The target is a bacterial protein containing a VOC (vicinal oxygen chelate) domain, and the binder was a nanobody of 119 residues.

Target sequence: MTAKHAGQLLWTDLTVKNAEEVRAFYEAVIGWISQPVEMETRTDYMMVAAGERPTAPEGMDKIAAGICNAVAEIADLPPQWLNYWGVDDLDASRAACEAHGGRLLTGIKTHGNSRYCAIADPAGAVCGLFEQND

Starting nanobody: QVQLQESGGGLVQAGGSLRLSCAASGTISSDAIWGWYRQAPGKQREWVAGITSGGTAYYADFVKGRFTISRDNAKNTVFLQMNSLKPEDTAVYYCNRFSYRFGQNQGPWGKGTQVTVSS

Co-folded model of the target and the binder:
């Protein structure tokens, strides 16, 4: 079991409206295999390299990326791969982002007790910030 | 914080059945995958079964066909129906969950529930 830490890459995903089609696209292009995560209202996909085989629910450290149907969670952003970096205090990081020439692209979103958002750096590159709260 | 309470263990003869329950409290994300795990004395904890919020179930090879995991989303409870129990199933059984998104791992373990299968 690995605790999530500030400053580390926590997760990479792609959020799109047509995740089933896009999942198949990346299987063909990269050679990933997918494991569907069926939820009450949608199916997301855990993508792994060929030859890796996460044993659900174990093996999450083998996931290369998520392909998710949760388009409403990243409102108004175009489809794009996002890296999520851990932070200790999301409010402080958002303030630092603006103070140092960045832009806040979303409000604060929740995932369980944790919080996250998307930002752009001064060069316009987009990433996610994730504050893990147990 | 999520808190977990396992129950339903006990002493049973080989070939018998038990139904384990895991009640959870606290905020749980919709992408959480719940699992059952077990740990016998002197061995490492091992995964037994898992279930998604949409009801898709997965099983370790050693328990396939004998155990059934299920969940009741309204009661925030996960079950493990164990049939055809063998002495080698003797262990403390734990539930836990993880969210696959954002690389979140399992939270704190509960106390577990003892299952003892006599020959």
């Amino acid at each position: 079991m690995t605790a999530k830490h500030a400053g580390q890459l926590l997760w990479t995903d792609l959020t799109v409206k047509n995740a089933e089609e896009v999942r198949a696209f990346y299987e063909a292009v990269i050679g990933w295999i997918s494991q569907p995560v069926e939820m009450e209202t949608r199916t997301d996909y855990m993508m792994v390299a060929a030859g890796e085989r996460p044993t659900a629910p174990e093996g999450m450290d083998k996931i290369a990326a998520g392909i998710c149907n949760a388009v409403a969670e990243i409102a108004d952003l175009p489809p794009q791969w996002l890296n999520y970096w851990g932070v200790d205090d999301l409010d402080a990081s958002r303030a630092a982002c603006e103070a140092h020439g960045g832009r806040l692209l979303t409000g604060i979103k929740t995932h369980g007790n944790s919080r996250y958002c998307a930002i752009a750096d001064p060069a316009g590159a987009v990433c996610g910030l994730f504050e893990q709260n147990d | 914080q999520v808190q977990l309470q396992e129950s339903g263990g006990g002493l049973v003869q080989a070939g018998g059945s038990l139904r384990l329950s895991c009640a959870a409290s606290g905020t749980i994300s919709s992408d959480a995958i719940w699992g059952w795990y077990r740990q016998a004395p002197g061995k490492q904890r091992e995964w037994v079964a898992g279930i998604t919020s949409g009801g898709t179930a997965y099983y370790a090879d050693f328990v396939k066909g004998r155990f059934t995991i299920s969940r009741d989303n309204a009661k925030n409870t996960v079950f493990l129906q164990m049939n055809s129990l063998k002495p080698e199933d003797t262990a403390v059984y734990y539930c836990n969950r993880f969210s696959y998104r954002f690389g979140q791992n399992q939270g704190p373990w509960g106390k577990g529930t003892q299952v003892t299968v006599s020959s």

Residues are numbered sequentially along each chain, without an antibody numbering scheme. All structures and outcomes here were computed, with each mutation's effect inferred from a predicted interface rather than measured.

The site was built largely from target strands carrying W11, Q35 to E38, D44 to M46, H111 and F130. At the start, the nanobody's CDR3 lay against W11 and its neighbours, CDR2 ran beside E38, and CDR1 approached H111. The framework rested near the target's P57.

## Variant 1: T27G and S99Y

With T27G and S99Y, predicted binding stayed about where it was. Position 27, in CDR1, made no lasting contact as either residue. In CDR3, tyrosine kept the serine's contact with target H111 and also reached G112, while the binder's D31 exchanged its hydrogen bond to H111 for a salt bridge with target R42. Gains and losses may have cancelled, and the starting design was retained.

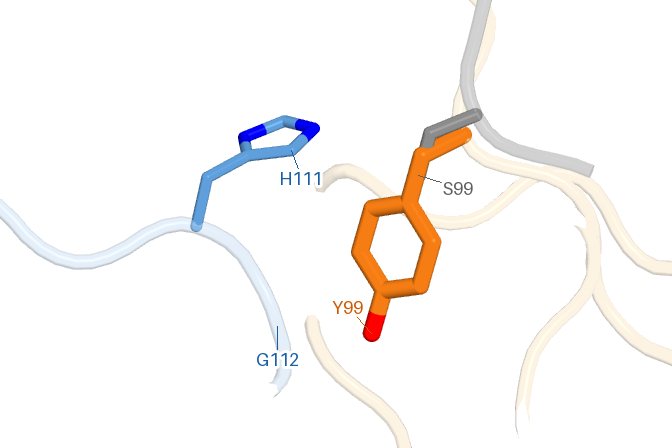
S99Y beside target H111 and G112, with the old side chain in gray, the new one in orange and target residues in blue. Only one of the repeated predictions is pictured each time, with dashes for its possible hydrogen bonds; the text counts only contacts that most of the models share.

## Variant 2: S29E and Y58F

This variant carried S29E and Y58F, and its predicted affinity increased relative to the starting design. In CDR1, serine had only grazed target H111 and G112, whereas the longer glutamate settled against both. In CDR2, removing the tyrosine hydroxyl cost a hydrogen bond to the backbone of target P36, but the phenylalanine ring lay against Q35 and T55. Closer packing at either position could explain the gain. Both mutations were carried forward.

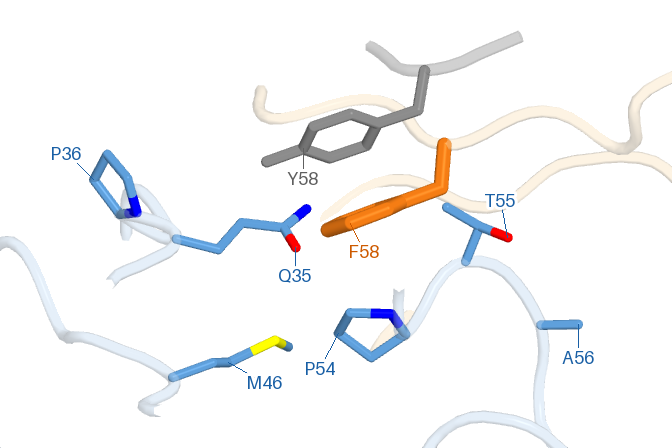
Y58F among target Q35, P36 and T55.

## Variant 3: F98M and R101V

The F98M and R101V variant showed greatly reduced predicted binding. In CDR3, F98 had covered target P57 and M60, and R101 had lain against target W11. The variant could not be placed reliably on the target, so there were no new contacts to interpret. Losing either the flat ring or the long, charged side chain might have been responsible, and neither mutation was kept.

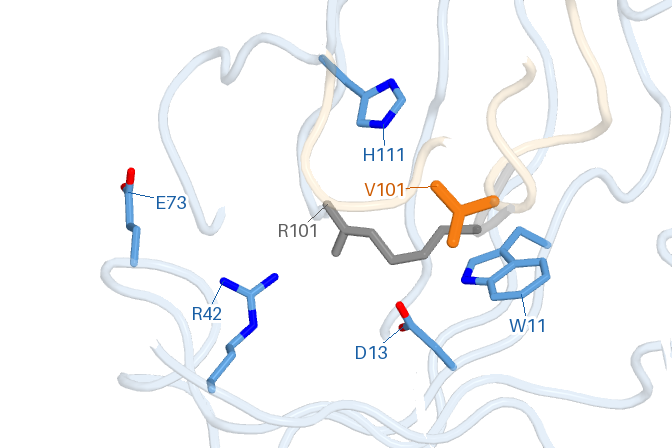
R101V with target W11, D13, R42 and E73.

## Variant 4: E29D

Next to the best design so far, the E29D variant was predicted to bind worse. Aspartate has the charge of glutamate but is one methylene shorter, and it only brushed target H111 and G112, much as the original serine had. This suggested that reach mattered here and that negative charge alone was insufficient. E29 stayed.

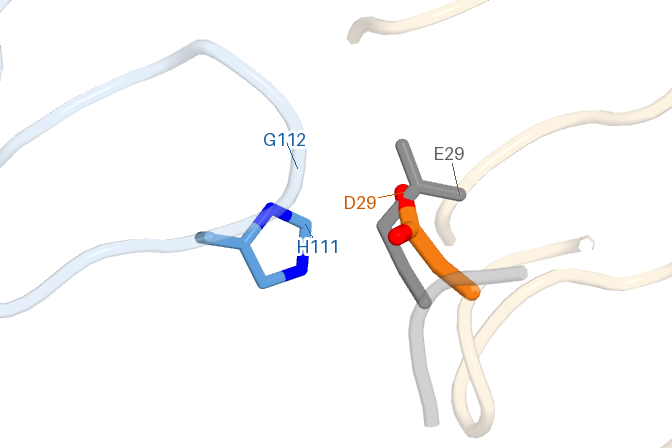
E29D beside target H111 and G112.

## Variant 5: Y100W

With Y100W, predicted binding went up. This CDR3 tyrosine had contacted target W11, M39, D44 and M46, with a hydrogen bond to D44. Tryptophan gave up that bond and the M39 contact, kept the other packing, and added V37 and Y45. The broader indole probably filled this largely hydrophobic patch well enough to outweigh the lost bond. W100 was carried forward.

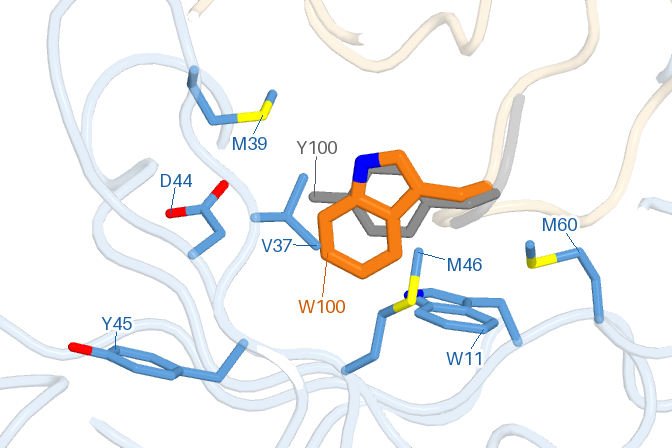
Y100W among target W11, V37, D44, Y45 and M46.

## Variant 6: W100Y and Q104I

With W100Y and Q104I, predicted affinity fell far below that of the best design so far. Tyrosine regained its hydrogen bond to target D44 and touched M39 and M60, but lost V37 and Y45. Further along CDR3, isoleucine contacted target F130 and Q132 but could not reproduce the glutamine's hydrogen bond to Q132. Undoing Y100W was expected to cost something, and the size of the drop hinted that Q104I added to it. Both were discarded.

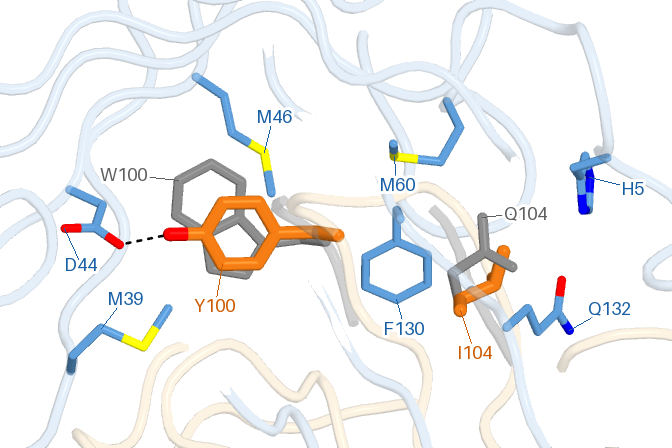
W100Y and Q104I with target D44, M46, F130 and Q132.

## Variant 7: D31A and W100L

The D31A and W100L variant showed much weaker modelled binding. Alanine lost the aspartate's hydrogen bond to target H111 and merely skimmed M39 and R42. Leucine kept target V37 and M46 but no longer reached W11, D44 or Y45. The whole nanobody shifted, and its E29 came away from target H111 and G112. Shrinking both side chains may have removed anchors that fixed its position. Neither mutation was kept.

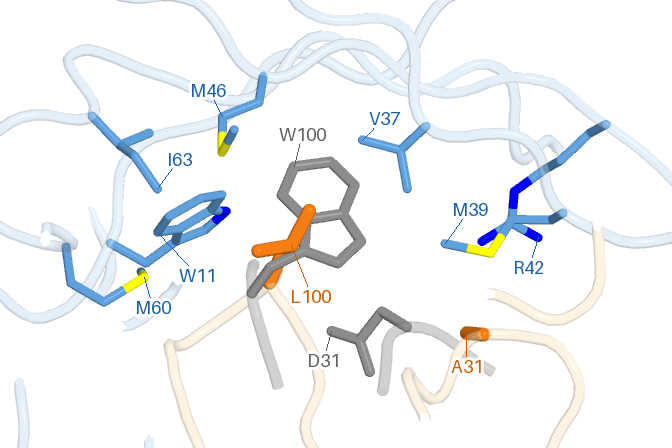
W100L and D31A with target W11, V37, M39, R42 and M46.

## Variant 8: F102Y

Compared with the best design so far, the F102Y variant was predicted to bind less well. This CDR3 phenylalanine sat among the rings of target W11, Y84, H111 and F130. Tyrosine lost the Y84 contact, and a new salt bridge from binder R101 to target D44 did not make up the difference. The hydroxyl was probably awkward to accommodate in this aromatic cluster, and F102 stayed.

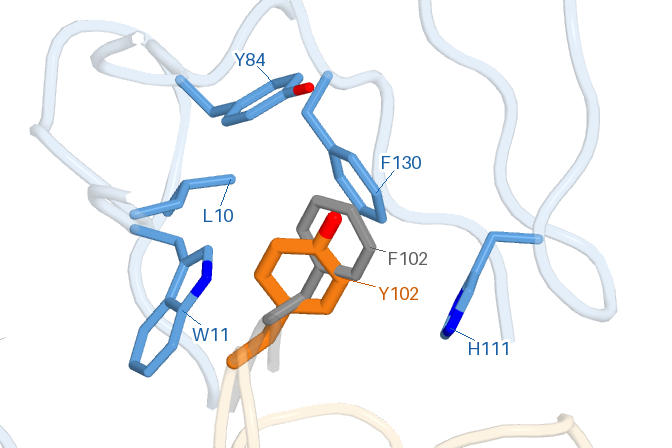
F102Y among target W11, Y84, H111 and F130.

## Variant 9: S99A and R101G

With S99A and R101G, predicted binding went down sharply. Alanine lost the serine's hydrogen bond to target H111. In the best design so far, R101 lay along target W11 and C68, made a backbone hydrogen bond to W11, and formed salt bridges with D13 and E73. Glycine retained only a faint contact with W11. The arginine seemed the larger loss, although it was never changed alone. Both mutations were dropped.

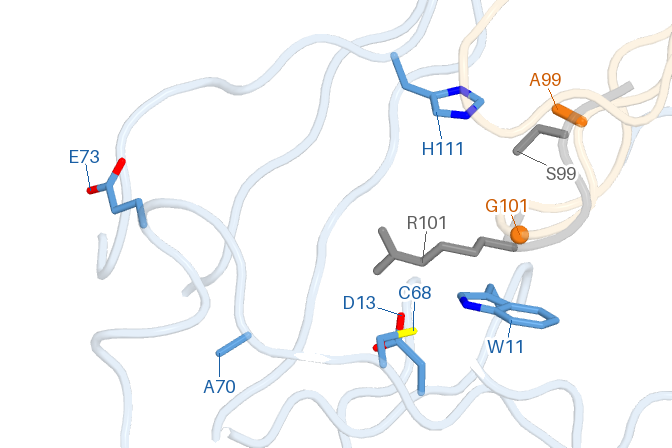
R101G and S99A with target W11, D13, C68, E73 and H111.

## Variant 10: Y59S and W100F

This variant combined Y59S and W100F, and its computed affinity decreased greatly. In CDR2, Y59 had only brushed target T55, and serine made no lasting contact. Phenylalanine at 100 kept target W11, V37 and M46 but traded D44 and Y45 for M39 and M60. The smaller ring may have fitted less well, though Y59 could also have been supporting the nanobody's own fold. Neither mutation was kept.

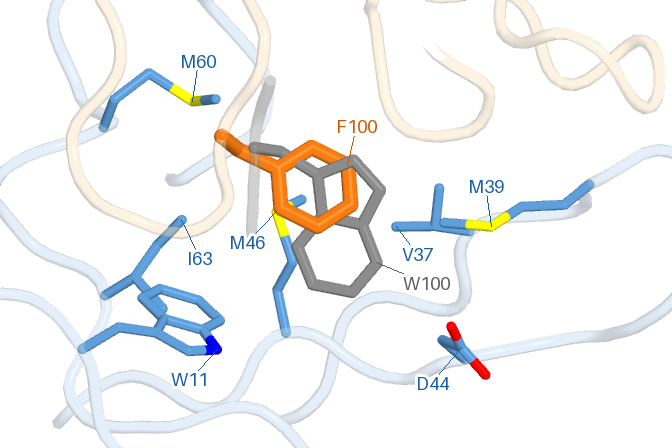
W100F among target W11, V37, M39, D44, M46 and M60.

## Variant 11: T52S and N105Q

The T52S and N105Q variant showed improved predicted binding. In CDR2, serine preserved the threonine's hydrogen bond to the backbone of target E38 but lost contact with V37. In CDR3, asparagine had made no lasting contact, and the longer glutamine just reached target T2 and Q132. The binder's F102 also regained a contact with target Y116. These small changes did not clearly explain the gain or assign it to either mutation. Both were carried forward.

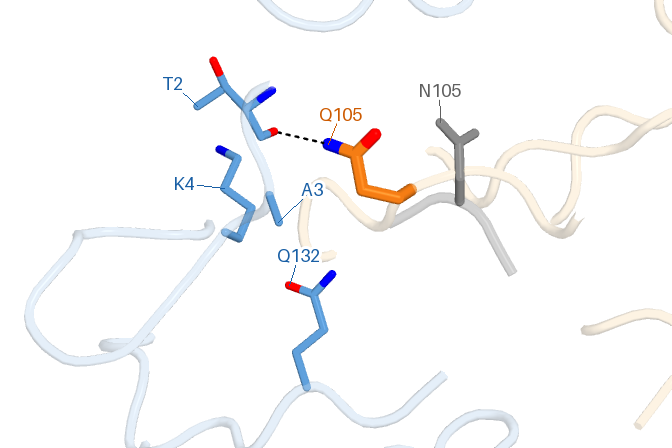
N105Q near target T2 and Q132.

## Variant 12: G54K and S99I

Next to the best design so far, the G54K and S99I variant was predicted to bind far worse. In CDR2, G54 had formed a backbone-to-backbone hydrogen bond with target E38, and lysine replaced it with packing against E38 and M39. Isoleucine pressed more closely on target H111 than serine had, while the binder's E29 and D31 lost their packing there. The added bulk may have disturbed the backbone pairing, displaced CDR1, or both. The variant was set aside.

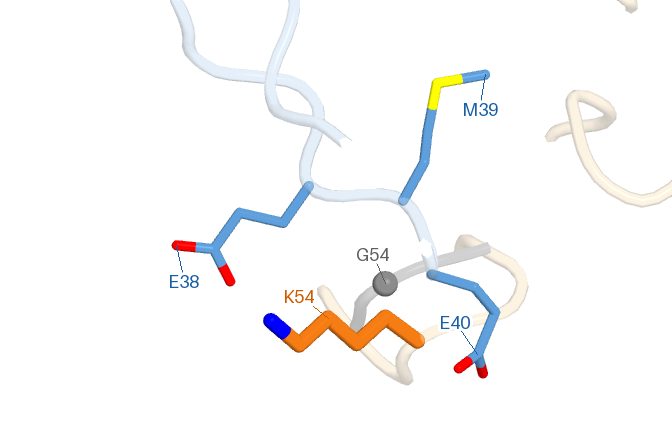
G54K beside target E38, M39 and E40.

## Variant 13: D31R

With D31R, predicted binding went down. Arginine left target H111, the aspartate's hydrogen-bond partner, and instead touched M39 and formed salt bridges with D44 and E73. It also brought positive charge close to target R42, while the binder's S53 lost its hydrogen bond to the backbone of target E40. The new salt bridges apparently did not repay these costs, and D31 stayed.

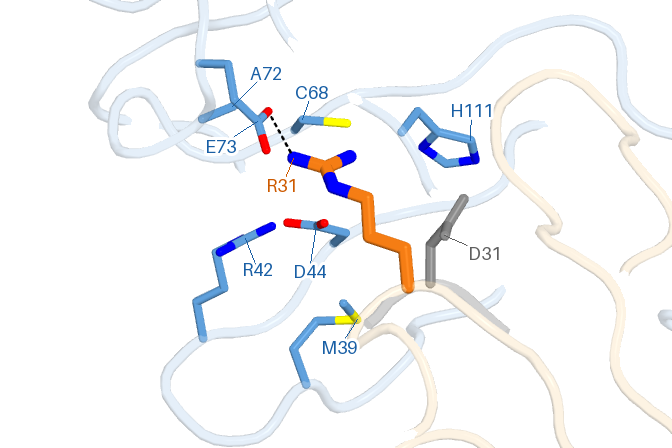
D31R among target M39, R42, D44, E73 and H111.

## Variant 14: F58V

For F58V, predicted affinity decreased greatly relative to the best design so far. Phenylalanine had rested against target Q35, whereas valine touched T55 instead. The short, branched side chain was still hydrophobic, so the loss suggested a need for the reach and flat face of a ring. F58 was retained.

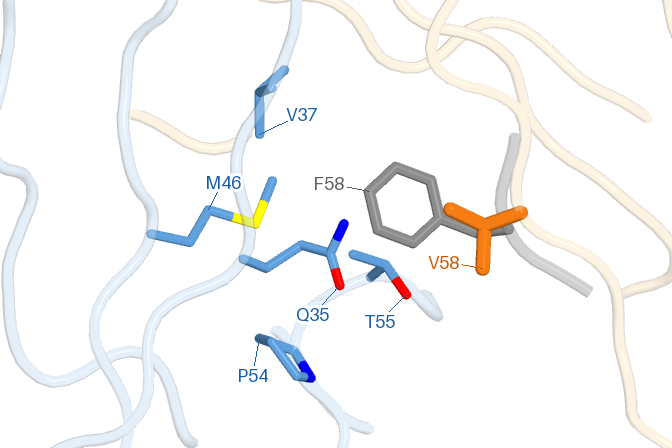
F58V near target Q35 and T55.

## Variant 15: G54W and G103N

The G54W and G103N variant showed much reduced predicted binding. Tryptophan lay against target V37 and E38, but the hydrogen bonds from binder positions 54 and 52 to the E38 backbone were lost, and binder E29 left target H111 and G112. In CDR3, asparagine leaned on target W11, which glycine had only grazed. As with G54K, a large side chain at 54 may have prevented close backbone pairing, although both came with a second mutation. Neither change was kept.

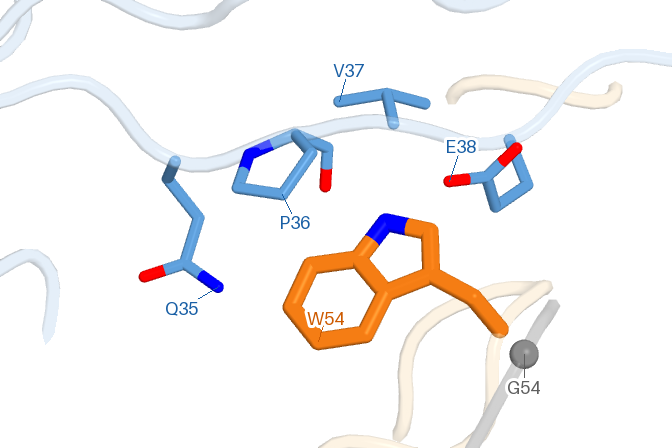
G54W near target V37 and E38, with the old binder laid onto the new pose.

## What the predictions favored

The best design overall was variant 11, carrying S29E, T52S, Y58F, Y100W and N105Q. Its interface was modelled with confidence, and it was predicted to bind far better than the starting nanobody.

Final nanobody: QVQLQESGGGLVQAGGSLRLSCAASGTIESDAIWGWYRQAPGKQREWVAGISSGGTAFYADFVKGRFTISRDNAKNTVFLQMNSLKPEDTAVYYCNRFSWRFGQQQGPWGKGTQVTVSS

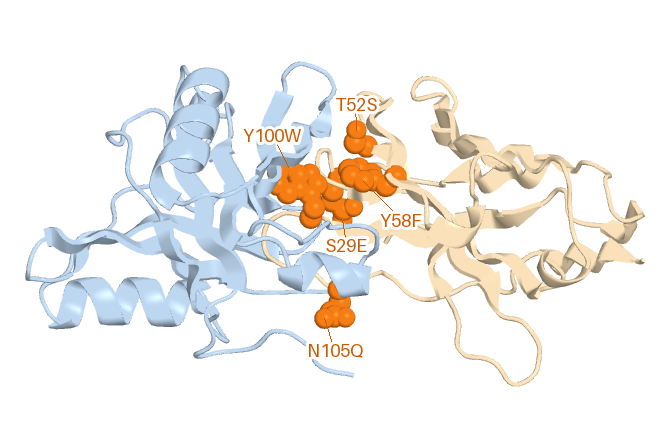
The whole final complex, with the target in pale blue, the binder in pale orange and side chains that differ from the start as orange spheres.

The predictions favored a CDR3 gathered around target W11, with tryptophan at 100 for the V37 and M46 patch and phenylalanine at 102 for the aromatic cluster. Paired mutations also pointed, less firmly, to arginine at 101 for target D13 and E73 and phenylalanine at 98 for P57 and M60.

In CDR2, they favored a ring at 58 against target Q35 and, more tentatively, small residues at 52 and 54 bonding to the E38 backbone. In CDR1, they favored glutamate at 29, long enough to reach target H111 and G112, and aspartate at 31 to hydrogen bond with H111.

The changes to avoid were shorter side chains at 29 and 58, a hydroxyl at 102, arginine at 31, and probably bulk at 54 or shrinkage at 100 and 101. New contacts did not reliably improve predicted binding when they displaced the ones around target H111 and E38.